# Mutating a nanobody against a RuvC-like resolvase

The target, a RuvC-like resolvase: MVHRRILAIDPGNIESAWVVLDADTRRPLAFAKERNEHLLDIISGTDDGPPADHYAIEMVASYGMPVGAEVFETCVWIGRFQQTIDHWSPSAPCDLVKRQPVRLHHCHSTKAKDSNVTQALVDRFAPGQPNKGKGTKAEPGWFHGFRADVWQAYALGVYIADTTSEETTRP

The starting nanobody, numbered sequentially along its chain: QLQLVESGGGLVQAGGSMRLSCAASGSISKNLMGWHRQAPGKQRELVAAIFLEFTLYDDSVKGRFTISRDNTKNTVYLQMNSLKVEDTAVYYCARYDFTLSGTDMYWGQGTQVTVSS

This is the structural model for those sequences.
Amino acid sequence: MVHRRILAIDPGNIESAWVVLDADTRRPLAFAKERNEHLLDIISGTDDGPPADHYAIEMVASYGMPVGAEVFETCVWIGRFQQTIDHWSPSAPCDLVKRQPVRLHHCHSTKAKDSNVTQALVDRFAPGQPNKGKGTKAEPGWFHGFRADVWQAYALGVYIADTTSEETTRP
Amino acid sequence: QLQLVESGGGLVQAGGSMRLSCAASGSISKNLMGWHRQAPGKQRELVAAIFLEFTLYDDSVKGRFTISRDNTKNTVYLQMNSLKVEDTAVYYCARYDFTLSGTDMYWGQGTQVTVSS
């Protein structure tokens, strides 16, 4: 049985966090924070095909912080990722999503912090698991190996899975 | 060859308004488009950018400037309100074309905006 996969990206100007998750179970299958050039290679796929059937990228916006070269460079990388997806996976959807809808989805508030989103994910997918759902090396939990911006990439991927499934079940 | 032609610059008093236009020779609907400026003795800096329906603004212009585009006319606009003397600069339109091997960046010739006190 082939499971539909989502590749979600939290972009940066040098490195980006990404997660591939199973769209039905929301289980994280692969993830890292890596150099943007390596993420382009991942998007380009392997002999076994593309990494995903659905792509999502967090779109940058002006949030009251200086919009300098770094923010614009991140926007350039979003464009490069989108072009590479379009080239190698032309029939796969690629959603550009602002931060606020994702926060509203998980936390019912657009003013939620990253830590609130992380806690909402732990409460949903890993209740009772130690170390914020990471488990231990001996008994890895749902979020084993998660760190930093990987949480935000995963939140985006879950948002896509949740909103796509709801649309397909409506009359 | 892609060409970007800016227009609409000139002299304006502080507190005034001005609209810049950037006409492209080809489609811009899938491109990252931006307005940059370079004041005397300073480096060129981003002012605003538009990609699809998403917009970005430098904090110094947020609330005063609005970037927009008309894909049917292949034109990007910068509406500048409540102009300040420090907005004085040459304003450049930029277009980014993304390829598998990198990014091609195109600039217009620039249009001078001078805000007098």

All structures and changes in binding described here come from computation, not measurement.

## 1. Ala49→Asp and Phe98→Leu

With Ala49→Asp in CDR2 and Phe98→Leu in CDR3, predicted binding drops sharply. In the starting nanobody, Ala49 lies against target Phe72, while Phe98 covers the target's helical residues Val76, Gly79, Arg80 and Gln83. The variant cannot be placed reliably on the target. A charge beside a hydrophobic ring and a lost aromatic face could each be costly, but their effects are not separable here. The starting design remains the parent sequence.

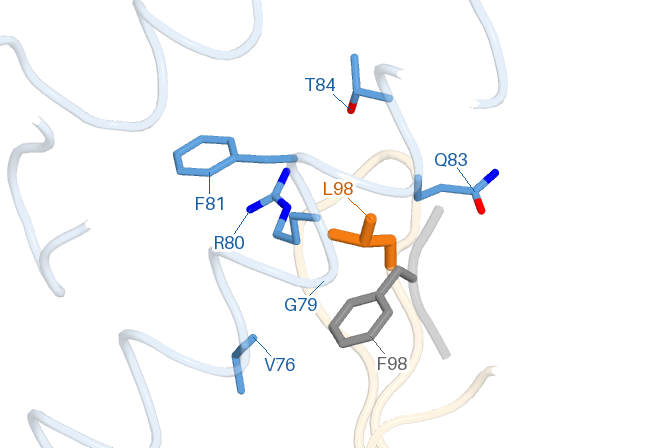
Phe98→Leu, overlaid on the earlier pose, near target Val76, Gly79, Arg80 and Gln83, with the old side chain gray, the new one orange and target residues blue. Throughout, dashed lines are the polar contacts of just the one model drawn; the text goes by what most predictions agree on, which may be fewer bonds.

## 2. Phe98→Tyr

Checked in silico, Phe98→Tyr looks like a downgrade. Only a hydroxyl is added, yet no dependable binding pose emerges. The helix surface around target Gly79 may fit phenylalanine too closely to accept a different shape or a polar tip. Phe98 stays.

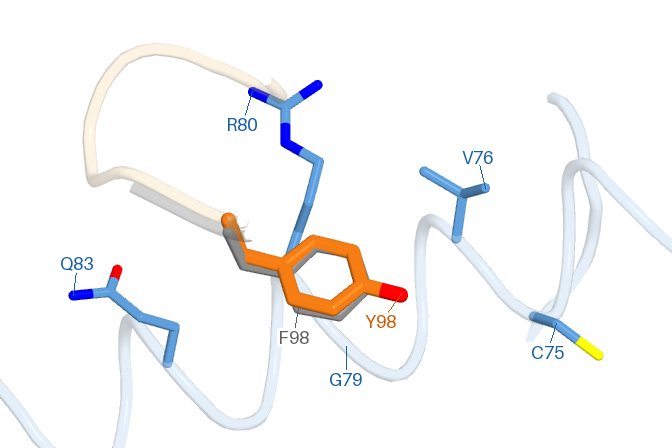
Phe98→Tyr beside target Val76, Gly79, Arg80 and Gln83.

## 3. Leu56→Ile

With Leu56→Ile in CDR2, the nanobody is expected to bind about as tightly as before. Leucine touches target Val60 and Cys75; isoleucine keeps Cys75 and trades Val60 for Val67 and Val71. This looks like an even exchange of hydrophobic contacts, and the parent sequence is unchanged.

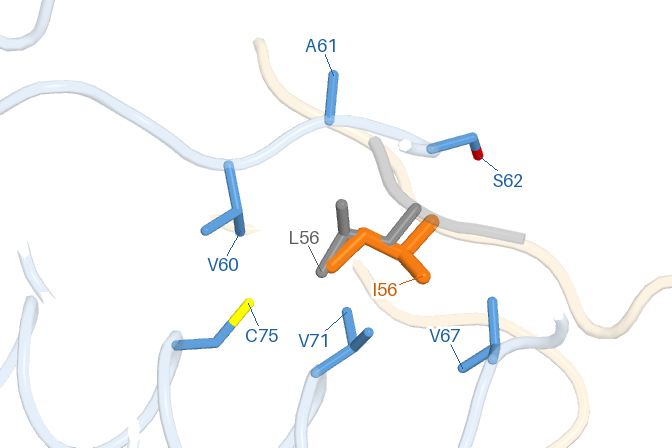
Leu56→Ile among target Val60, Val67, Val71 and Cys75.

## 4. Tyr96→Met and Leu100→Asn

The CDR3 variant carrying Tyr96→Met and Leu100→Asn is predicted to engage the target about as strongly as the parent sequence does. Met96 gives up the tyrosine's contact with target Phe72. Asn100 loses target Thr84 but stays against His87 and hydrogen-bonds to it. The pose also shifts, bringing binder Phe51 and Phe54 onto target Phe72, and Phe51 onto target Val76, which may offset the losses. Neither mutation is kept.

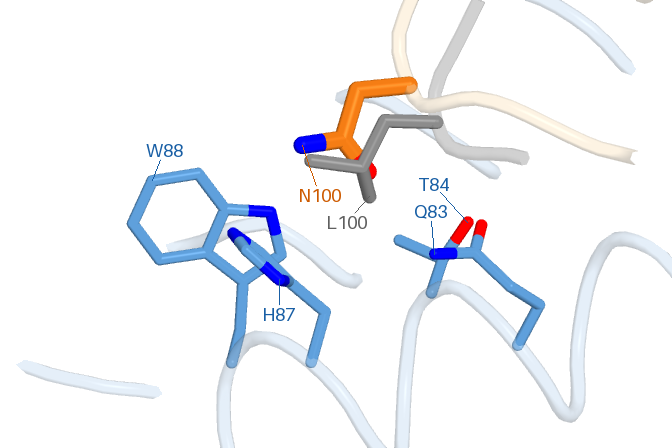
Leu100→Asn near target Gln83, Thr84, His87 and Trp88.

## 5. Gly102→Glu

For Gly102→Glu in CDR3, the prediction is weaker binding than the parent sequence. Glycine grazes target Arg80, so one might anticipate a salt bridge, but the glutamate finds no lasting partner. The loop may depend on glycine's backbone freedom, and Gly102 is retained.

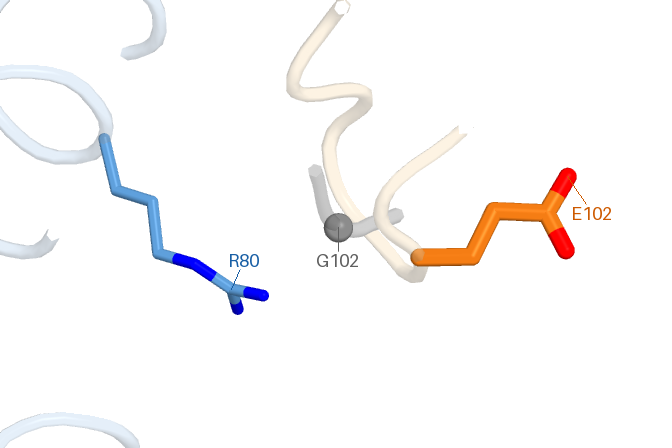
Gly102→Glu with target Arg80.

## 6. Leu52→Tyr

Leu52→Tyr modifies CDR2, and the computed affinity rises. Tyrosine preserves the leucine's packing against target Leu96 and adds a hydrogen bond to target Gln82. The gain probably comes from serving both neighbours, the hydrophobic one with a ring and the polar one with a hydroxyl. This variant becomes the parent sequence.

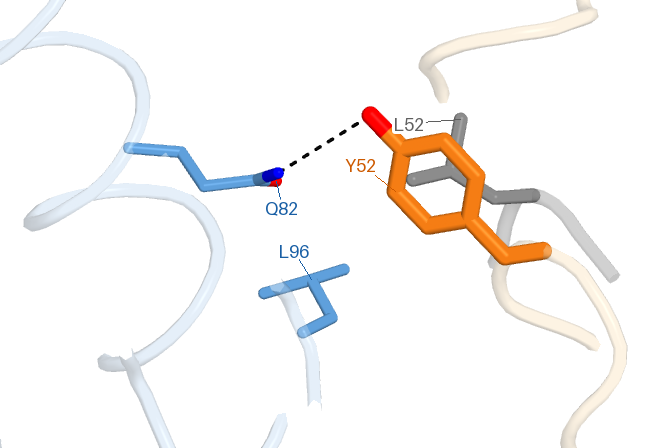
Leu52→Tyr beside target Gln82 and Leu96.

## 7. Ser101→Gln

With Ser101→Gln in CDR3, predicted binding essentially stays put. Both residues only brush target Arg80, so the longer amide appears to add nothing useful. Ser101 stays.

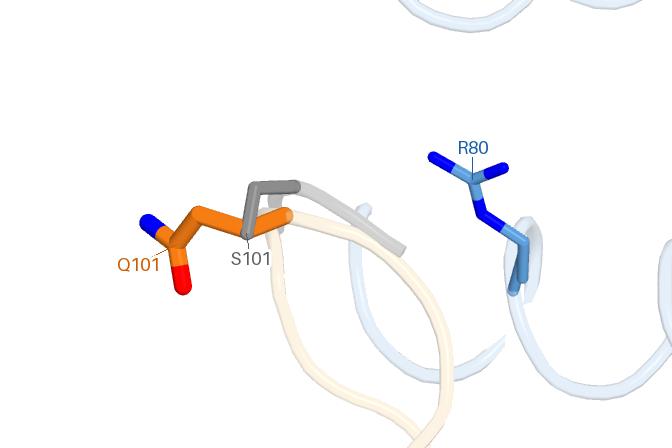
Ser101→Gln with target Arg80.

## 8. Leu56→Ile and Thr103→Val

Modelled together, Leu56→Ile and Thr103→Val look like an upgrade. Leu56, which in the current parent sequence rests on target Val71, gives way to an isoleucine against target Val67 and Phe72. In CDR3, Thr103 skims target Val76 and Arg80, whereas valine settles against Arg80, plausibly because a methyl suits the arginine's aliphatic stem better than a hydroxyl does.

Leu56→Ile alone was neutral earlier, which hints at a role for Val103, but that was before Tyr52, so the credit belongs to the pair. Both are carried forward.

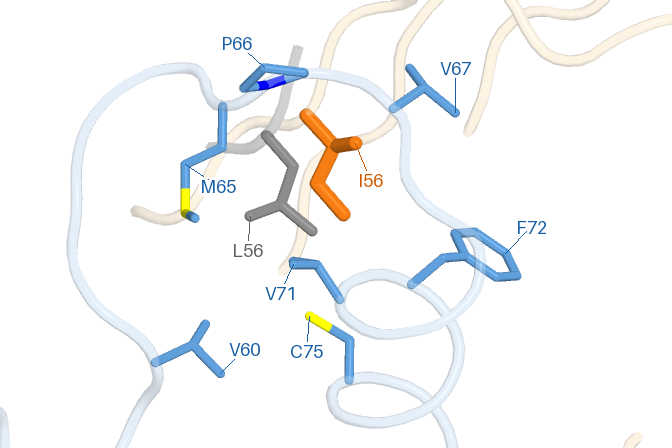
Leu56→Ile among target Val60, Val67, Val71, Phe72 and Cys75.

## 9. Phe51→Leu and Phe54→Ile

With Phe51→Leu and Phe54→Ile in CDR2, the nanobody is expected to bind far less tightly. Phe51 spans target Met59, Cys75 and Ile78, but leucine reaches only Cys75. Ile54 holds target Met59, Val60 and Cys75 while losing Ala61, Ser62 and Val71. Removing both rings probably leaves this patch underfilled, even though binder Ile56 picks up target Cys75. The variant cannot tell us which mutation matters more, and both are dropped.

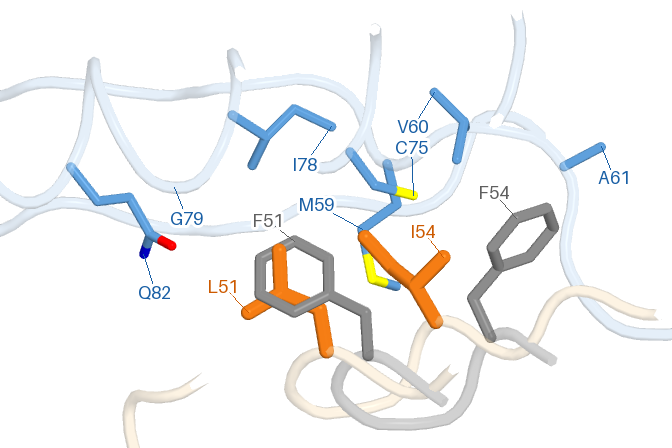
Phe51→Leu and Phe54→Ile near target Met59, Val60, Cys75 and Ile78.

## 10. Asn31→Asp and Phe51→Leu

The variant with Asn31→Asp and Phe51→Leu is predicted to engage the target less strongly than the parent sequence does. Position 31, in CDR1, makes no persistent contact in either form. Leu51 keeps only target Met59, and its neighbours suffer too: binder Tyr52 loses target Met59 and its hydrogen bond to Gln82, and binder Glu53 loses its salt bridge to target Lys98. New packing by binder Leu32 and Ile56 apparently fails to compensate. Neither mutation is kept.

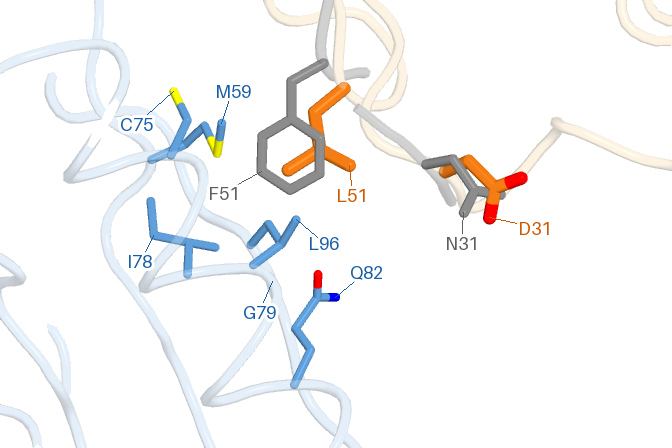
Phe51→Leu and Asn31→Asp, with target Met59, Cys75, Ile78, Gln82 and Leu96.

## 11. Phe51→Leu

For Phe51→Leu alone, the computed verdict is weakened binding. Leucine retains target Met59 and Cys75 but falls short of Ile78. The binder's Glu53 salt bridge goes again, Tyr52 leaves target Met59, and Phe54 leaves target Val60. With the mutation isolated, we can infer that the ring both fills this site and helps seat the rest of CDR2. Phe51 stays.

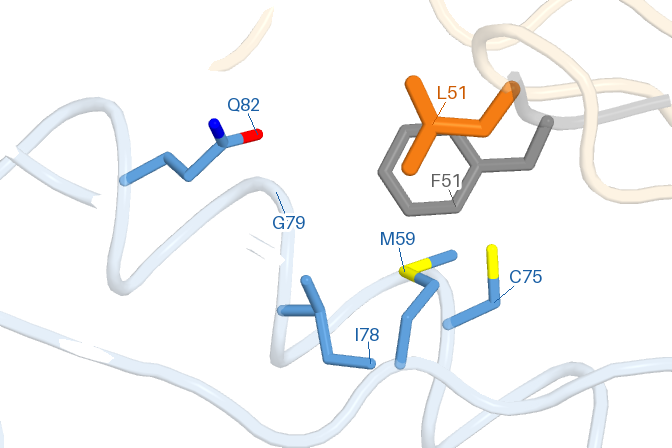
Phe51→Leu beside target Met59, Cys75, Ile78, Gly79 and Gln82.

## 12. Thr55→Ile

Thr55→Ile alters CDR2, and the predicted affinity falls. Threonine has no stable target contact in this parent sequence, whereas isoleucine meets target Tyr63. Elsewhere, binder Phe51 gains target Gly79 and binder Tyr52 loses target Met59. These contacts do not clearly explain the decline. Thr55 is retained.

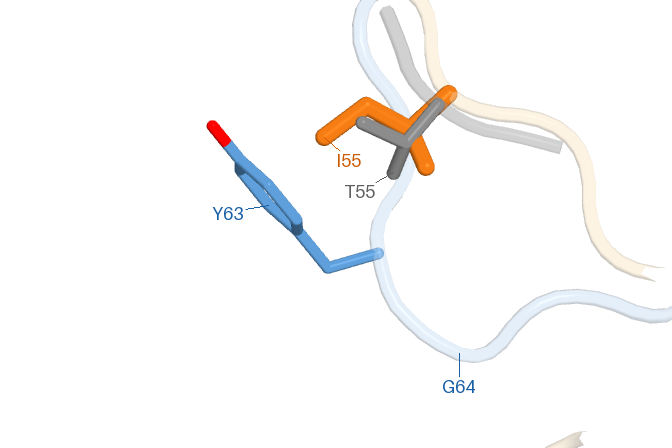
Thr55→Ile near target Tyr63 and Gly64.

## 13. Gly102→His

With Gly102→His, modelled binding goes down. Histidine, like glycine, only grazes target Arg80, but contacts rearrange further away. Despite some new packing, binder Phe51, Tyr52 and Glu53 lose target Ile78, Met59 and Lys98, respectively. Since glutamate also fared poorly, a side chain here may disturb the CDR3 turn. Gly102 stays.

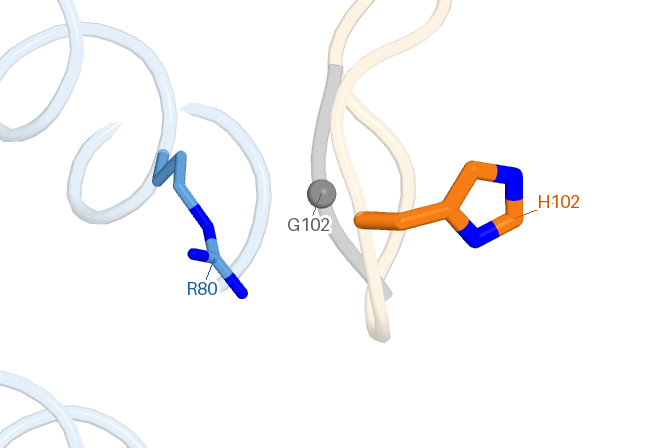
Gly102→His with target Arg80.

## 14. Phe54→Val

Tested in silico, Phe54→Val looks like an upgrade. Valine keeps target Met59, Val60, Ser62 and Cys75, giving up Ala61 and Val71. Next door, binder Thr55 gains a backbone hydrogen bond to target Ser62. The compact side chain may let the two loops approach more closely, repaying the lost packing. The similar isoleucine was tried only alongside the damaging Phe51→Leu, so its own effect is unknown. Val54 joins the parent sequence.

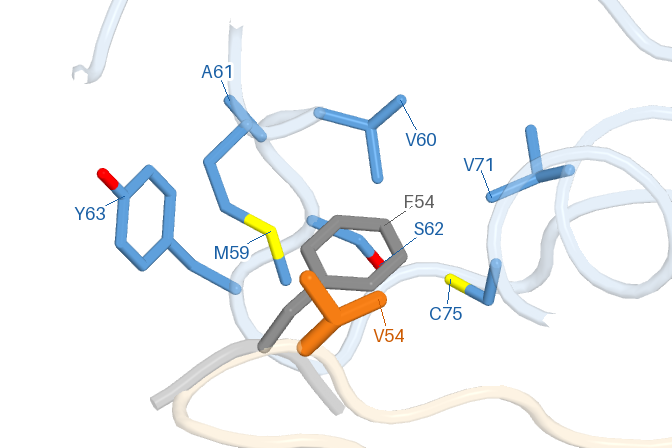
Phe54→Val among target Met59, Val60, Ala61, Ser62, Val71 and Cys75.

## 15. Phe51→Leu with Val54 in place

With Phe51→Leu in the new parent sequence, the nanobody is expected to bind much less tightly. Leucine again holds target Met59 and Cys75 and loses Ile78. As in variant 9, the penalty is large when neither binder position 51 nor 54 is aromatic, suggesting that Phe51 matters more once its neighbour is small. The mutation is discarded.

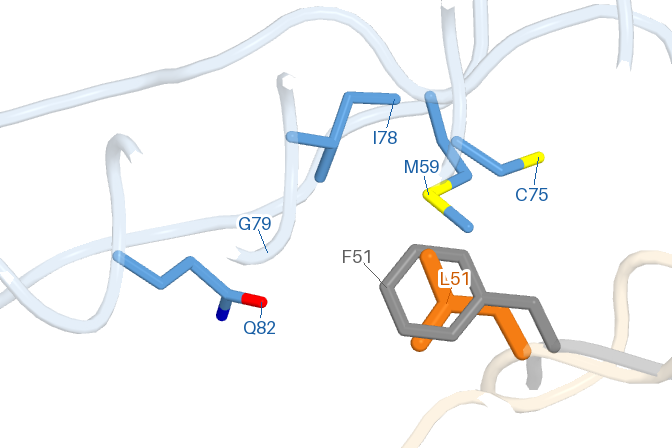
Phe51→Leu near target Met59, Cys75 and Ile78.

## 16. Thr99→Asn

The Thr99→Asn variant is predicted to engage the target about as strongly as the parent sequence does. This CDR3 threonine lightly touches target Arg80 and Gln83, and asparagine skims only Gln83, so little seems to be at stake. Thr99 stays.

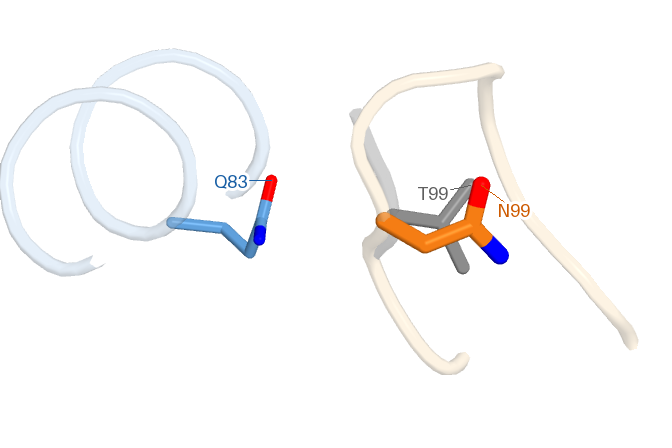
Thr99→Asn with target Gln83.

## What this target wants from a binder

The best design is variant 14, which carries Leu52→Tyr, Phe54→Val, Leu56→Ile and Thr103→Val. It is predicted to bind far better than the starting nanobody, through a confidently modelled interface.

Its sequence: QLQLVESGGGLVQAGGSMRLSCAASGSISKNLMGWHRQAPGKQRELVAAIFYEVTIYDDSVKGRFTISRDNTKNTVYLQMNSLKVEDTAVYYCARYDFTLSGVDMYWGQGTQVTVSS

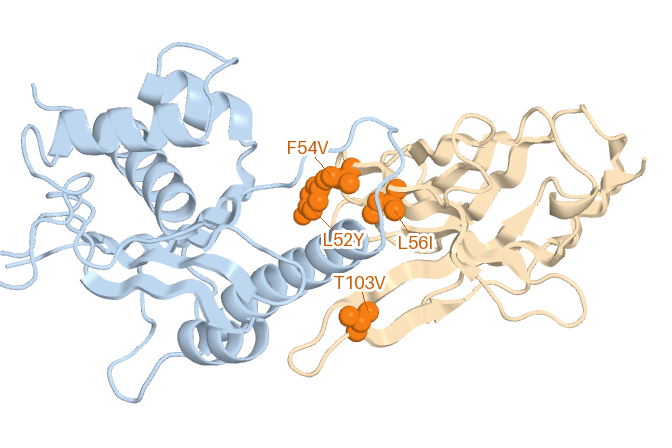
The final complex, with the target pale blue, the nanobody pale orange and side chains that differ from the start as orange spheres.

The predictions favor a largely hydrophobic interface built around two binder phenylalanines. Phe51 sits against target Met59, Cys75 and Ile78, and Phe98 against target Val76, Gly79, Arg80 and Gln83. Binder Leu32, Leu46, Ala49, Ile56 and Tyr96 surround target Phe72, while binder Leu100 reaches target Thr84 and His87.

Around that core, they favor tyrosine at binder position 52, hydrogen-bonding to target Gln82, and a compact valine at 54, with Thr55 bonding to target Ser62 and Gly64. The branched hydrophobes Ile56 and Val103 are favored as a pair, and binder Glu53 supplies a salt bridge to target Lys98. Binder positions 99 and 101 tolerate the amides tried, without benefit.

The mutations to avoid, by these predictions, are leucine at 51, especially with a smaller residue at 54, tyrosine at 98, Asp49 combined with Leu98, isoleucine at 55, and glutamate or histidine in place of Gly102.